Reading the interface of a minibinder with a PqqD family protein

The target is a PqqD family protein from Neptunomonas: MKHYQTAIKLDDFLVAEFDYSVILHHVFSDKVLLVSSSVLSALQKLEQNVLYSVDQLTSLLNDSSDGQVDAVIKTMISEGLLK

The starting design is a minibinder of 93 residues: SAVEEINKEFEDFMKELEKKNPGGVMINEPVTAVVKDKDGNPDEVTAFPPPIKGMRIPKAMRTKNGEPLTDKQLKRLLKAMAAVLKVLKKLFN

Modelled complex:
Amino acid sequence: MKHYQTAIKLDDFLVAEFDYSVILHHVFSDKVLLVSSSVLSALQKLEQNVLYSVDQLTSLLNDSSDGQVDAVIKTMISEGLLK
Amino acid sequence: SAVEEINKEFEDFMKELEKKNPGGVMINEPVTAVVKDKDGNPDEVTAFPPPIKGMRIPKAMRTKNGEPLTDKQLKRLLKAMAAVLKVLKKLFN
């Protein structure tokens, strides 16, 4: 079973918060994301140096991504936010 | 100020987008696009299908933990906001 952890420090995100969505910028990787406010809430639950299964990530993100949790996880892996 | 300039650009675009799309705007799939900054360097933006409604003026610009931004951090965030705006303009223009 594949497990994932944060590949970068989540504390290094800069946030532009709107009513229902957020723009996230990870300074060290130059990554920019536009996500719902619920996704930010889920990401804030991830702890550094903790391994998560896909099922655990799906549960944390399910309320936040309008049913597109798999795409969010895959993109975070491909963008280097999860390893 | 640079903050007021980017907020106005965002607000103007979102007003027009909402006027043209009164039922709302949907992005059915995640979108990753490469745009270039003023120096020609690629910036990559990934948009998941969030509610775009209400993206006119940010309620907050902060660190993840709610701390105020330094001037350097603010400049970085403003560039990120401009990159997102470019992506949204390409998607809906």

The site spreads across the target's strands and nearby helices. Binder residues 46 and 48 form backbone hydrogen bonds with target Val32 and Leu34, while the stretch from 59 to 64 pairs with target Phe13, Val15 and Glu17. The binder's second helix lies over target Leu14, Ala16, Ile23 and His25. All structures and outcomes here are computed predictions about the interface, not measurements. Each variant mutates the incumbent, meaning the best binder so far, and is compared with it.

What happens on changing arginine 62 to phenylalanine? The arginine pairs its backbone with target Val15 and forms a salt bridge with Glu17. The mutation is predicted to destabilize the complex greatly. No reliable binding pose emerges, so new contacts are unknown, but losing the charge pair is a plausible cause.

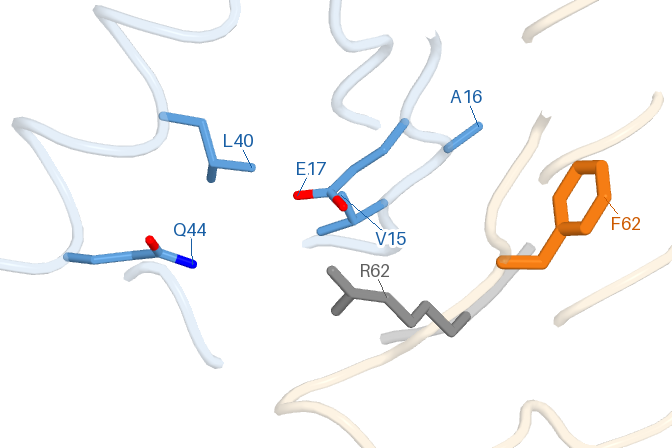
Arginine 62 (gray) to phenylalanine (orange), with target Val15, Ala16 and Glu17 (blue). The close-ups each come from a single predicted structure, whose polar contacts are dashed; some don't hold up in repeat predictions, and the text doesn't count them.

What about glycine 54 to methionine with alanine 80 to threonine? The glycine grazes target Phe18 and Asp19, and the alanine rests against His25 and Val32. Predicted stability falls sharply, and the binder's placement becomes uncertain. Branched threonine may suit the helix poorly, though either mutation could be responsible.

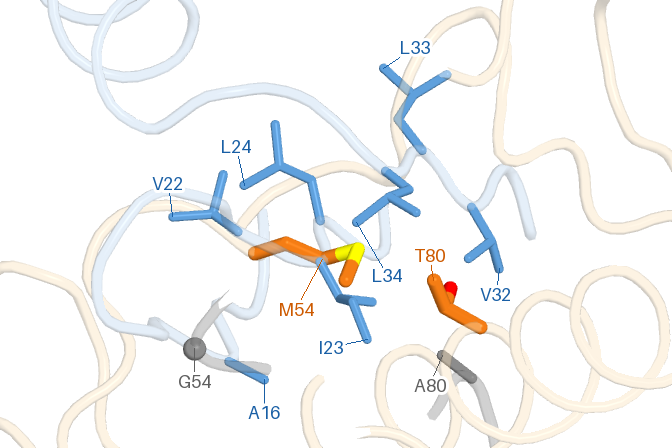
Glycine 54 to methionine and alanine 80 to threonine, overlaid on the incumbent's pose, with target Ile23, Val32 and Leu34.

How does alanine 80 to asparagine fare alongside phenylalanine 10 to isoleucine? Binder Phe10, in the first helix, touches target Ile23. This pair is also predicted to be strongly destabilizing, with no dependable pose. Both variants that enlarge Ala80 suffer, suggesting limited room there, although neither isolates it.

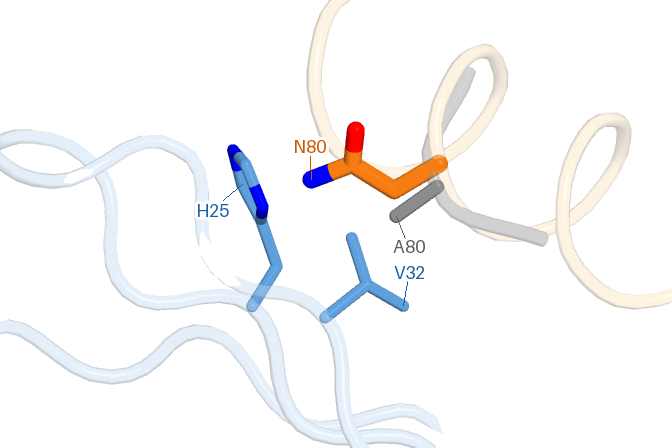
Alanine 80 to asparagine, overlaid on the incumbent's pose, with target His25 and Val32.

What follows from proline 51 to alanine and leucine 77 to phenylalanine? The proline meets target Tyr20, while the helical leucine covers Leu14, Val15 and Ala16. The complex is predicted to be far less stable, and its arrangement is unclear. The ring may be too bulky, or the proline's rigidity may be missed.

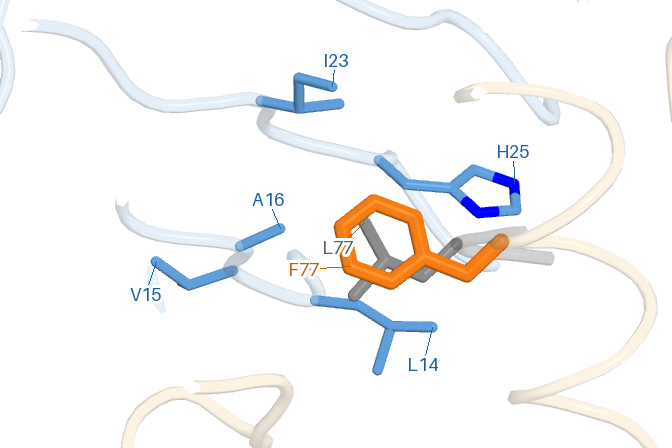
Leucine 77 to phenylalanine, with target Leu14, Val15 and Ala16.

And leucine 77 to valine, paired with glutamate 44 to arginine? The strand glutamate forms a salt bridge with target Lys31 but also lies near the like-charged Glu79. Severe destabilization is predicted, without a trustworthy pose. Valine may underfill the leucine's space, and arginine could repel target Lys31.

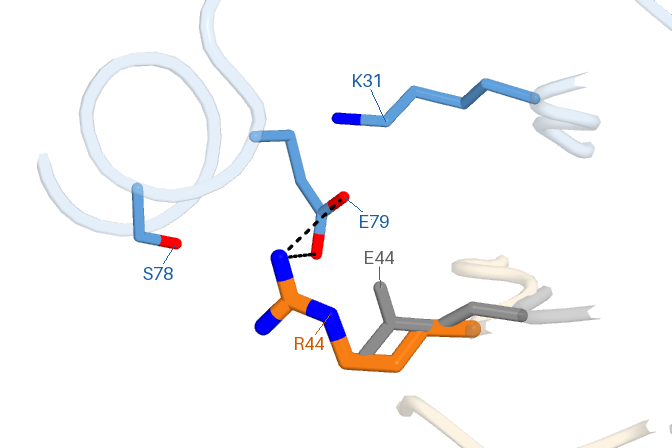
Glutamate 44 to arginine, with target Lys31 and Glu79.

What do proline 49 to tyrosine and lysine 59 to glutamate do? The loop proline touches target Gln68; the lysine bonds to the backbone of target Glu17 and leans on Phe18 and Asp19. Together they are predicted to destabilize the complex heavily, leaving its contacts unresolved. Adding negative charge beside two acidic residues may contribute.

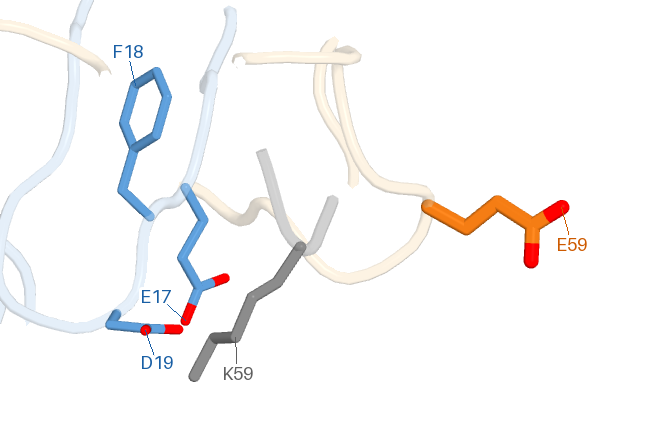
Lysine 59 to glutamate, overlaid on the incumbent's pose, with target Glu17, Phe18 and Asp19.

How about lysine 59 to asparagine with glycine 54 to histidine, both beside target Phe18 and Asp19? Predicted stability is essentially unchanged, so the incumbent stays. Asn59 keeps the backbone bond, both new side chains hydrogen bond to target Asp19, and His54 reaches target Tyr20. The lysine's charge seems dispensable, at least with these substitute contacts.

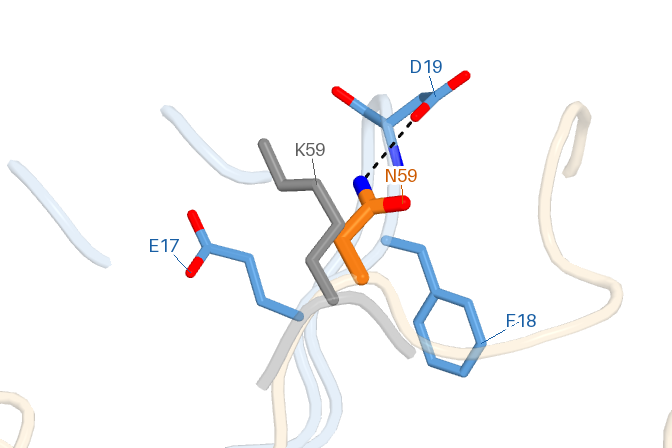
Lysine 59 to asparagine, with target Glu17, Phe18 and Asp19.

What is the effect of methionine 81 to phenylalanine? This helix residue sits against target Ala16 and Ile23. A large loss of stability is predicted, and the binder cannot be placed reliably. A flexible chain probably fits here in a way that a rigid ring cannot.

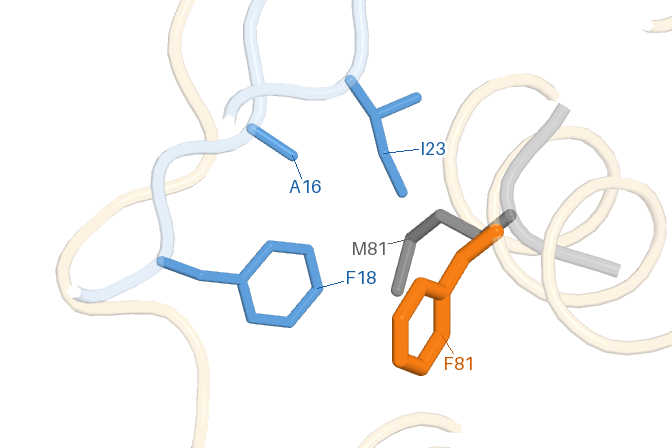
Methionine 81 to phenylalanine, with target Ala16, Phe18 and Ile23.

What comes of methionine 61 to tryptophan, at a strand position that only brushes target Val15? It is predicted to destabilize the complex severely, with no settled pose. The faint original contact does not explain this, though the large ring might disturb the paired strand.

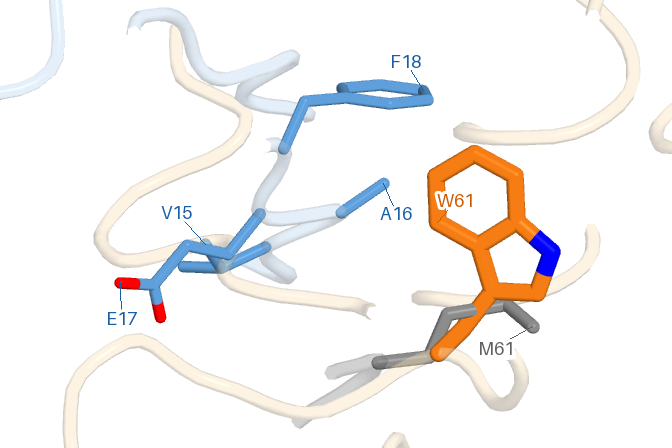
Methionine 61 to tryptophan, overlaid on the incumbent's pose, with target Val15, Ala16 and Glu17.

How do arginine 56 to methionine and glutamine 73 to arginine compare with the incumbent? The loop arginine skims target Phe18, and the helical glutamine lies on Leu14. The predicted complex is much less stable and its geometry doubtful. The contacts offer no clear reason.

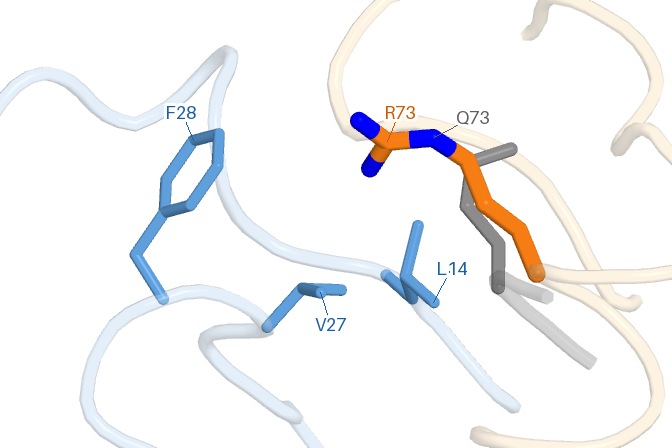
Glutamine 73 to arginine, with target Leu14, Val27 and Phe28.

What about threonine 63 to proline with asparagine 65 to serine? The threonine lightly touches target Phe13 and Val15, as the asparagine does Asp11. Strong destabilization is predicted, and no credible pose results. Proline lacks a backbone amide hydrogen and may distort the strand that pairs with the target.

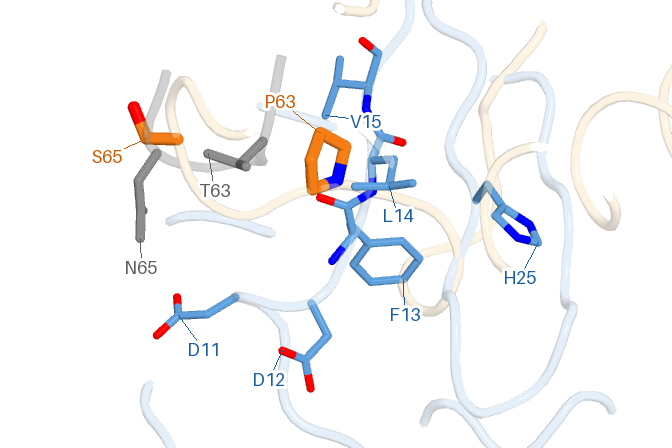
Threonine 63 to proline and asparagine 65 to serine, overlaid on the incumbent's pose, with target Asp11, Phe13 and Val15.

What does proline 58 to glutamate do to a loop resting on target Phe18? It is predicted to destabilize the complex greatly, leaving the binder's position uncertain. The loop may lose both stiffness and a nonpolar contact, while gaining charge near an acidic stretch of the target.

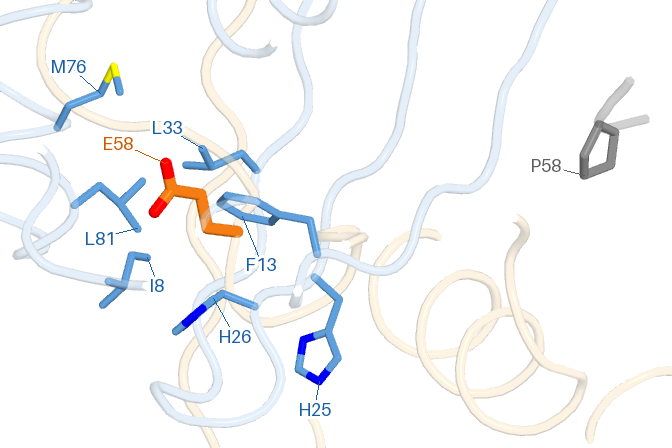
Proline 58 to glutamate, overlaid on the incumbent's pose, with target Phe13, His25 and Leu33.

What follows from threonine 32 to serine and arginine 76 to lysine? The threonine scarcely reaches target Glu79, whereas the helical arginine hydrogen bonds to His25 and the Val27 backbone and forms a salt bridge with Asp30. Predicted stability stays about level, and the starting design remains the incumbent. Ser32 has no lasting contact and Lys76 only glancing ones, so the arginine's bonds may contribute less than their appearance suggests.

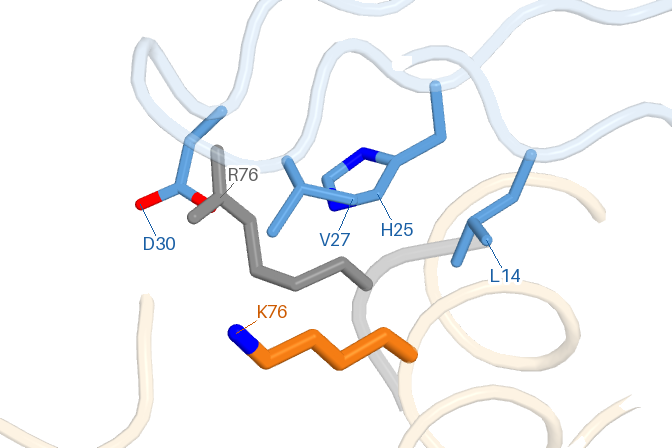
Arginine 76 to lysine, with target His25, Val27 and Asp30.

How does alanine 47 to valine fare with lysine 64 to glycine? The strand alanine touches target Leu34. The loop lysine lies against target Leu10 and Gln44, forms a salt bridge with Asp11, and bonds through its backbone to Phe13 and Gln44. The pair is predicted to stabilize the complex and becomes the incumbent. Val47 still meets target Leu34, while Gly64 gives up the salt bridge and adds a backbone bond to target Leu10. Valine's preference for strands or glycine's flexibility could explain the gain.

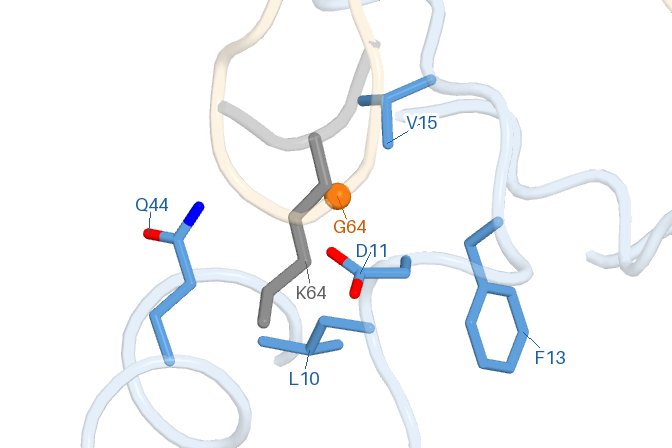
Lysine 64 to glycine, with target Leu10, Asp11, Phe13 and Gln44.

What happens with proline 30 to phenylalanine and asparagine 65 to tyrosine, both in loops? The proline now has no persistent contact, while the asparagine touches target Leu10 and hydrogen bonds to Asp11. Predicted stability drops steeply, with no reliable pose. Either ring could disrupt its loop, and the bond to Asp11 may be lost.

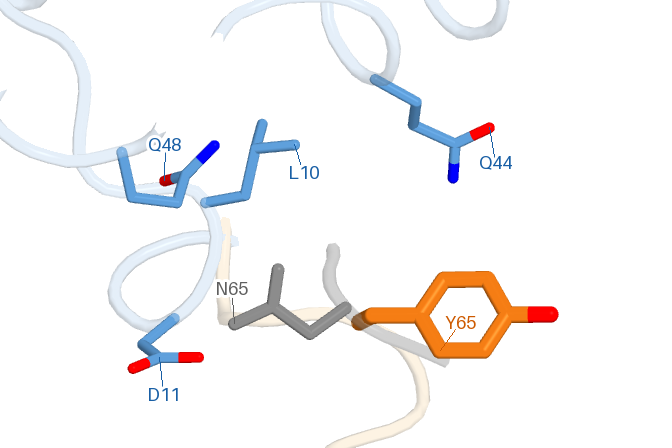
Asparagine 65 to tyrosine, overlaid on the incumbent's pose, with target Leu10 and Asp11.

And aspartate 43 to isoleucine with isoleucine 57 to lysine? The strand aspartate makes no consistent contact, and the loop isoleucine grazes target Phe18. A more stable complex is predicted, so both mutations are carried forward. Ile43 settles against target Val32, Lys57 remains marginal, and binder Thr46 gains a hydrogen bond to target Glu79. Extended nonpolar packing is a plausible reason, though the mutations are not separated.

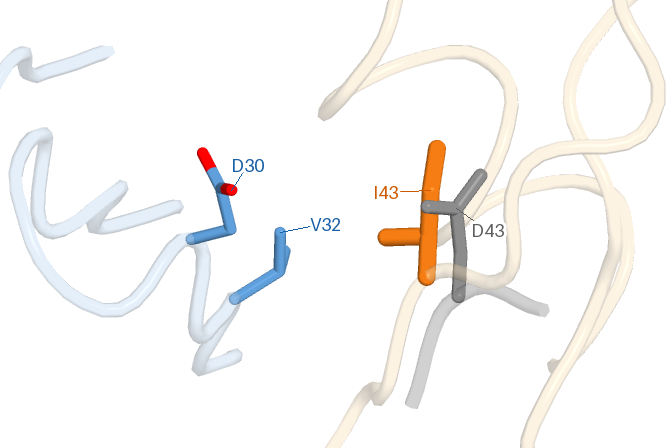
Aspartate 43 to isoleucine, with target Asp30 and Val32.

What is the effect of proline 50 to valine? In the incumbent, this strand proline touches only target Ser36. The mutation is predicted to stabilize the complex and is kept. Val50 spans target Leu34, Val35 and Ser36, and binder Pro49 now reaches target Gln68 and Ala71. Valine probably lets this segment lie more snugly along the target.

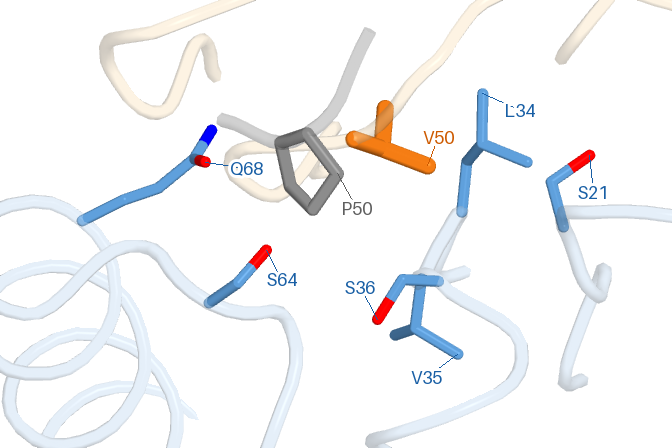
Proline 50 to valine, with target Leu34, Val35 and Ser36.

What comes of phenylalanine 48 to proline? The ring nestles among target Leu33, Val35, Thr75, Met76, Glu79 and Leu81, and its backbone bonds to Leu34. The predicted destabilization is large. Pro48 retains only target Val35 and Thr75 and loses the backbone bond, and both losses probably matter.

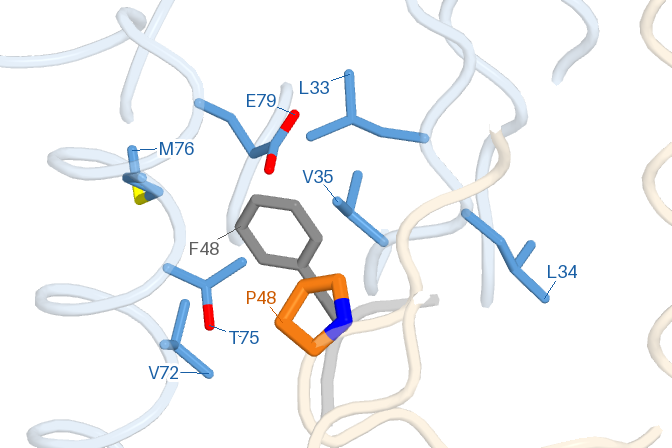
Phenylalanine 48 to proline, with target Leu33, Leu34, Val35, Thr75 and Met76.

How about phenylalanine 48 to leucine in that same pocket, with valine 47 to isoleucine beside target Leu34? This variant is predicted to destabilize the complex, though less drastically. Ile47 keeps its contact and Leu48 keeps the backbone bond, but the leucine side chain reaches only target Val35 and Thr75. An underfilled pocket is the likely cost, although Ile47 may share responsibility.

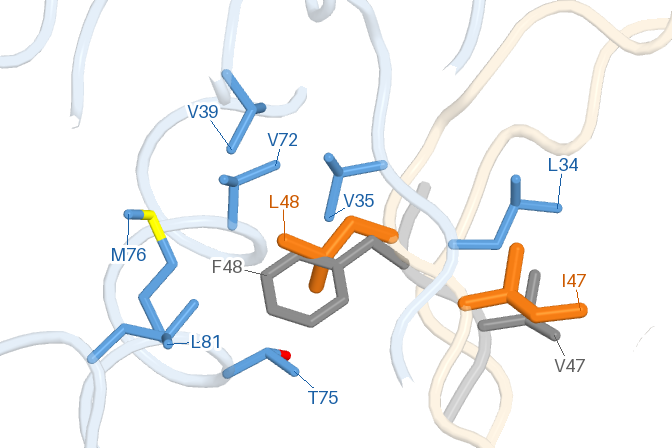
Phenylalanine 48 to leucine and valine 47 to isoleucine, with target Leu34, Val35, Thr75 and Met76.

The best design overall carries Ile43, Val47, Val50, Lys57 and Gly64, and is predicted to form a far more stable complex than the start: SAVEEINKEFEDFMKELEKKNPGGVMINEPVTAVVKDKDGNPIEVTVFPVPIKGMRKPKAMRTGNGEPLTDKQLKRLLKAMAAVLKVLKKLFN

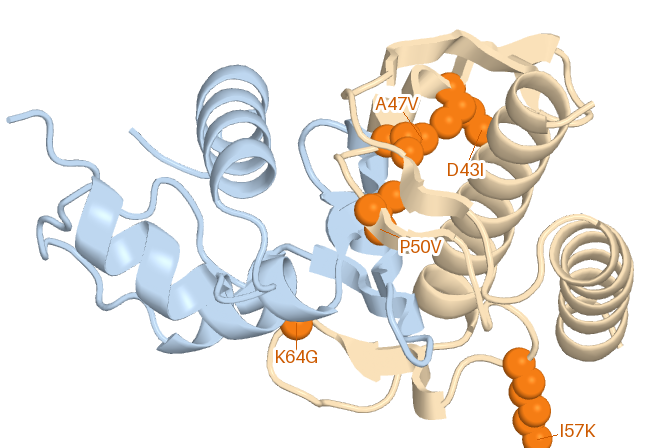
The final complex, with the target pale blue, the binder pale orange and the side chains that differ from the start as orange spheres.

Against this target, the predictions favor a binder that pairs its backbone with two stretches, target Val32 to Leu34 and Phe13 to Glu17. Along the first, they favor branched nonpolar side chains at binder positions 43, 47 and 50, although only Val50 is tested alone, and an aromatic ring at 48 to fill the pocket between strand and helix. Along the second, they favor Pro58 on target Phe18, methionine over tryptophan at 61, and Arg62 opposite target Glu17, with glycine a good fit at 64.

On the binder's second helix, the preferred packing comes from Leu77, a small Ala80 and a flexible Met81, with the clearest evidence at 81. The side chains at 59 and 76 appear to tolerate some polar substitutes. The predictions argue against new rings on that helix face, new prolines in the paired segments, and glutamates near the target's acidic Glu17 and Asp19.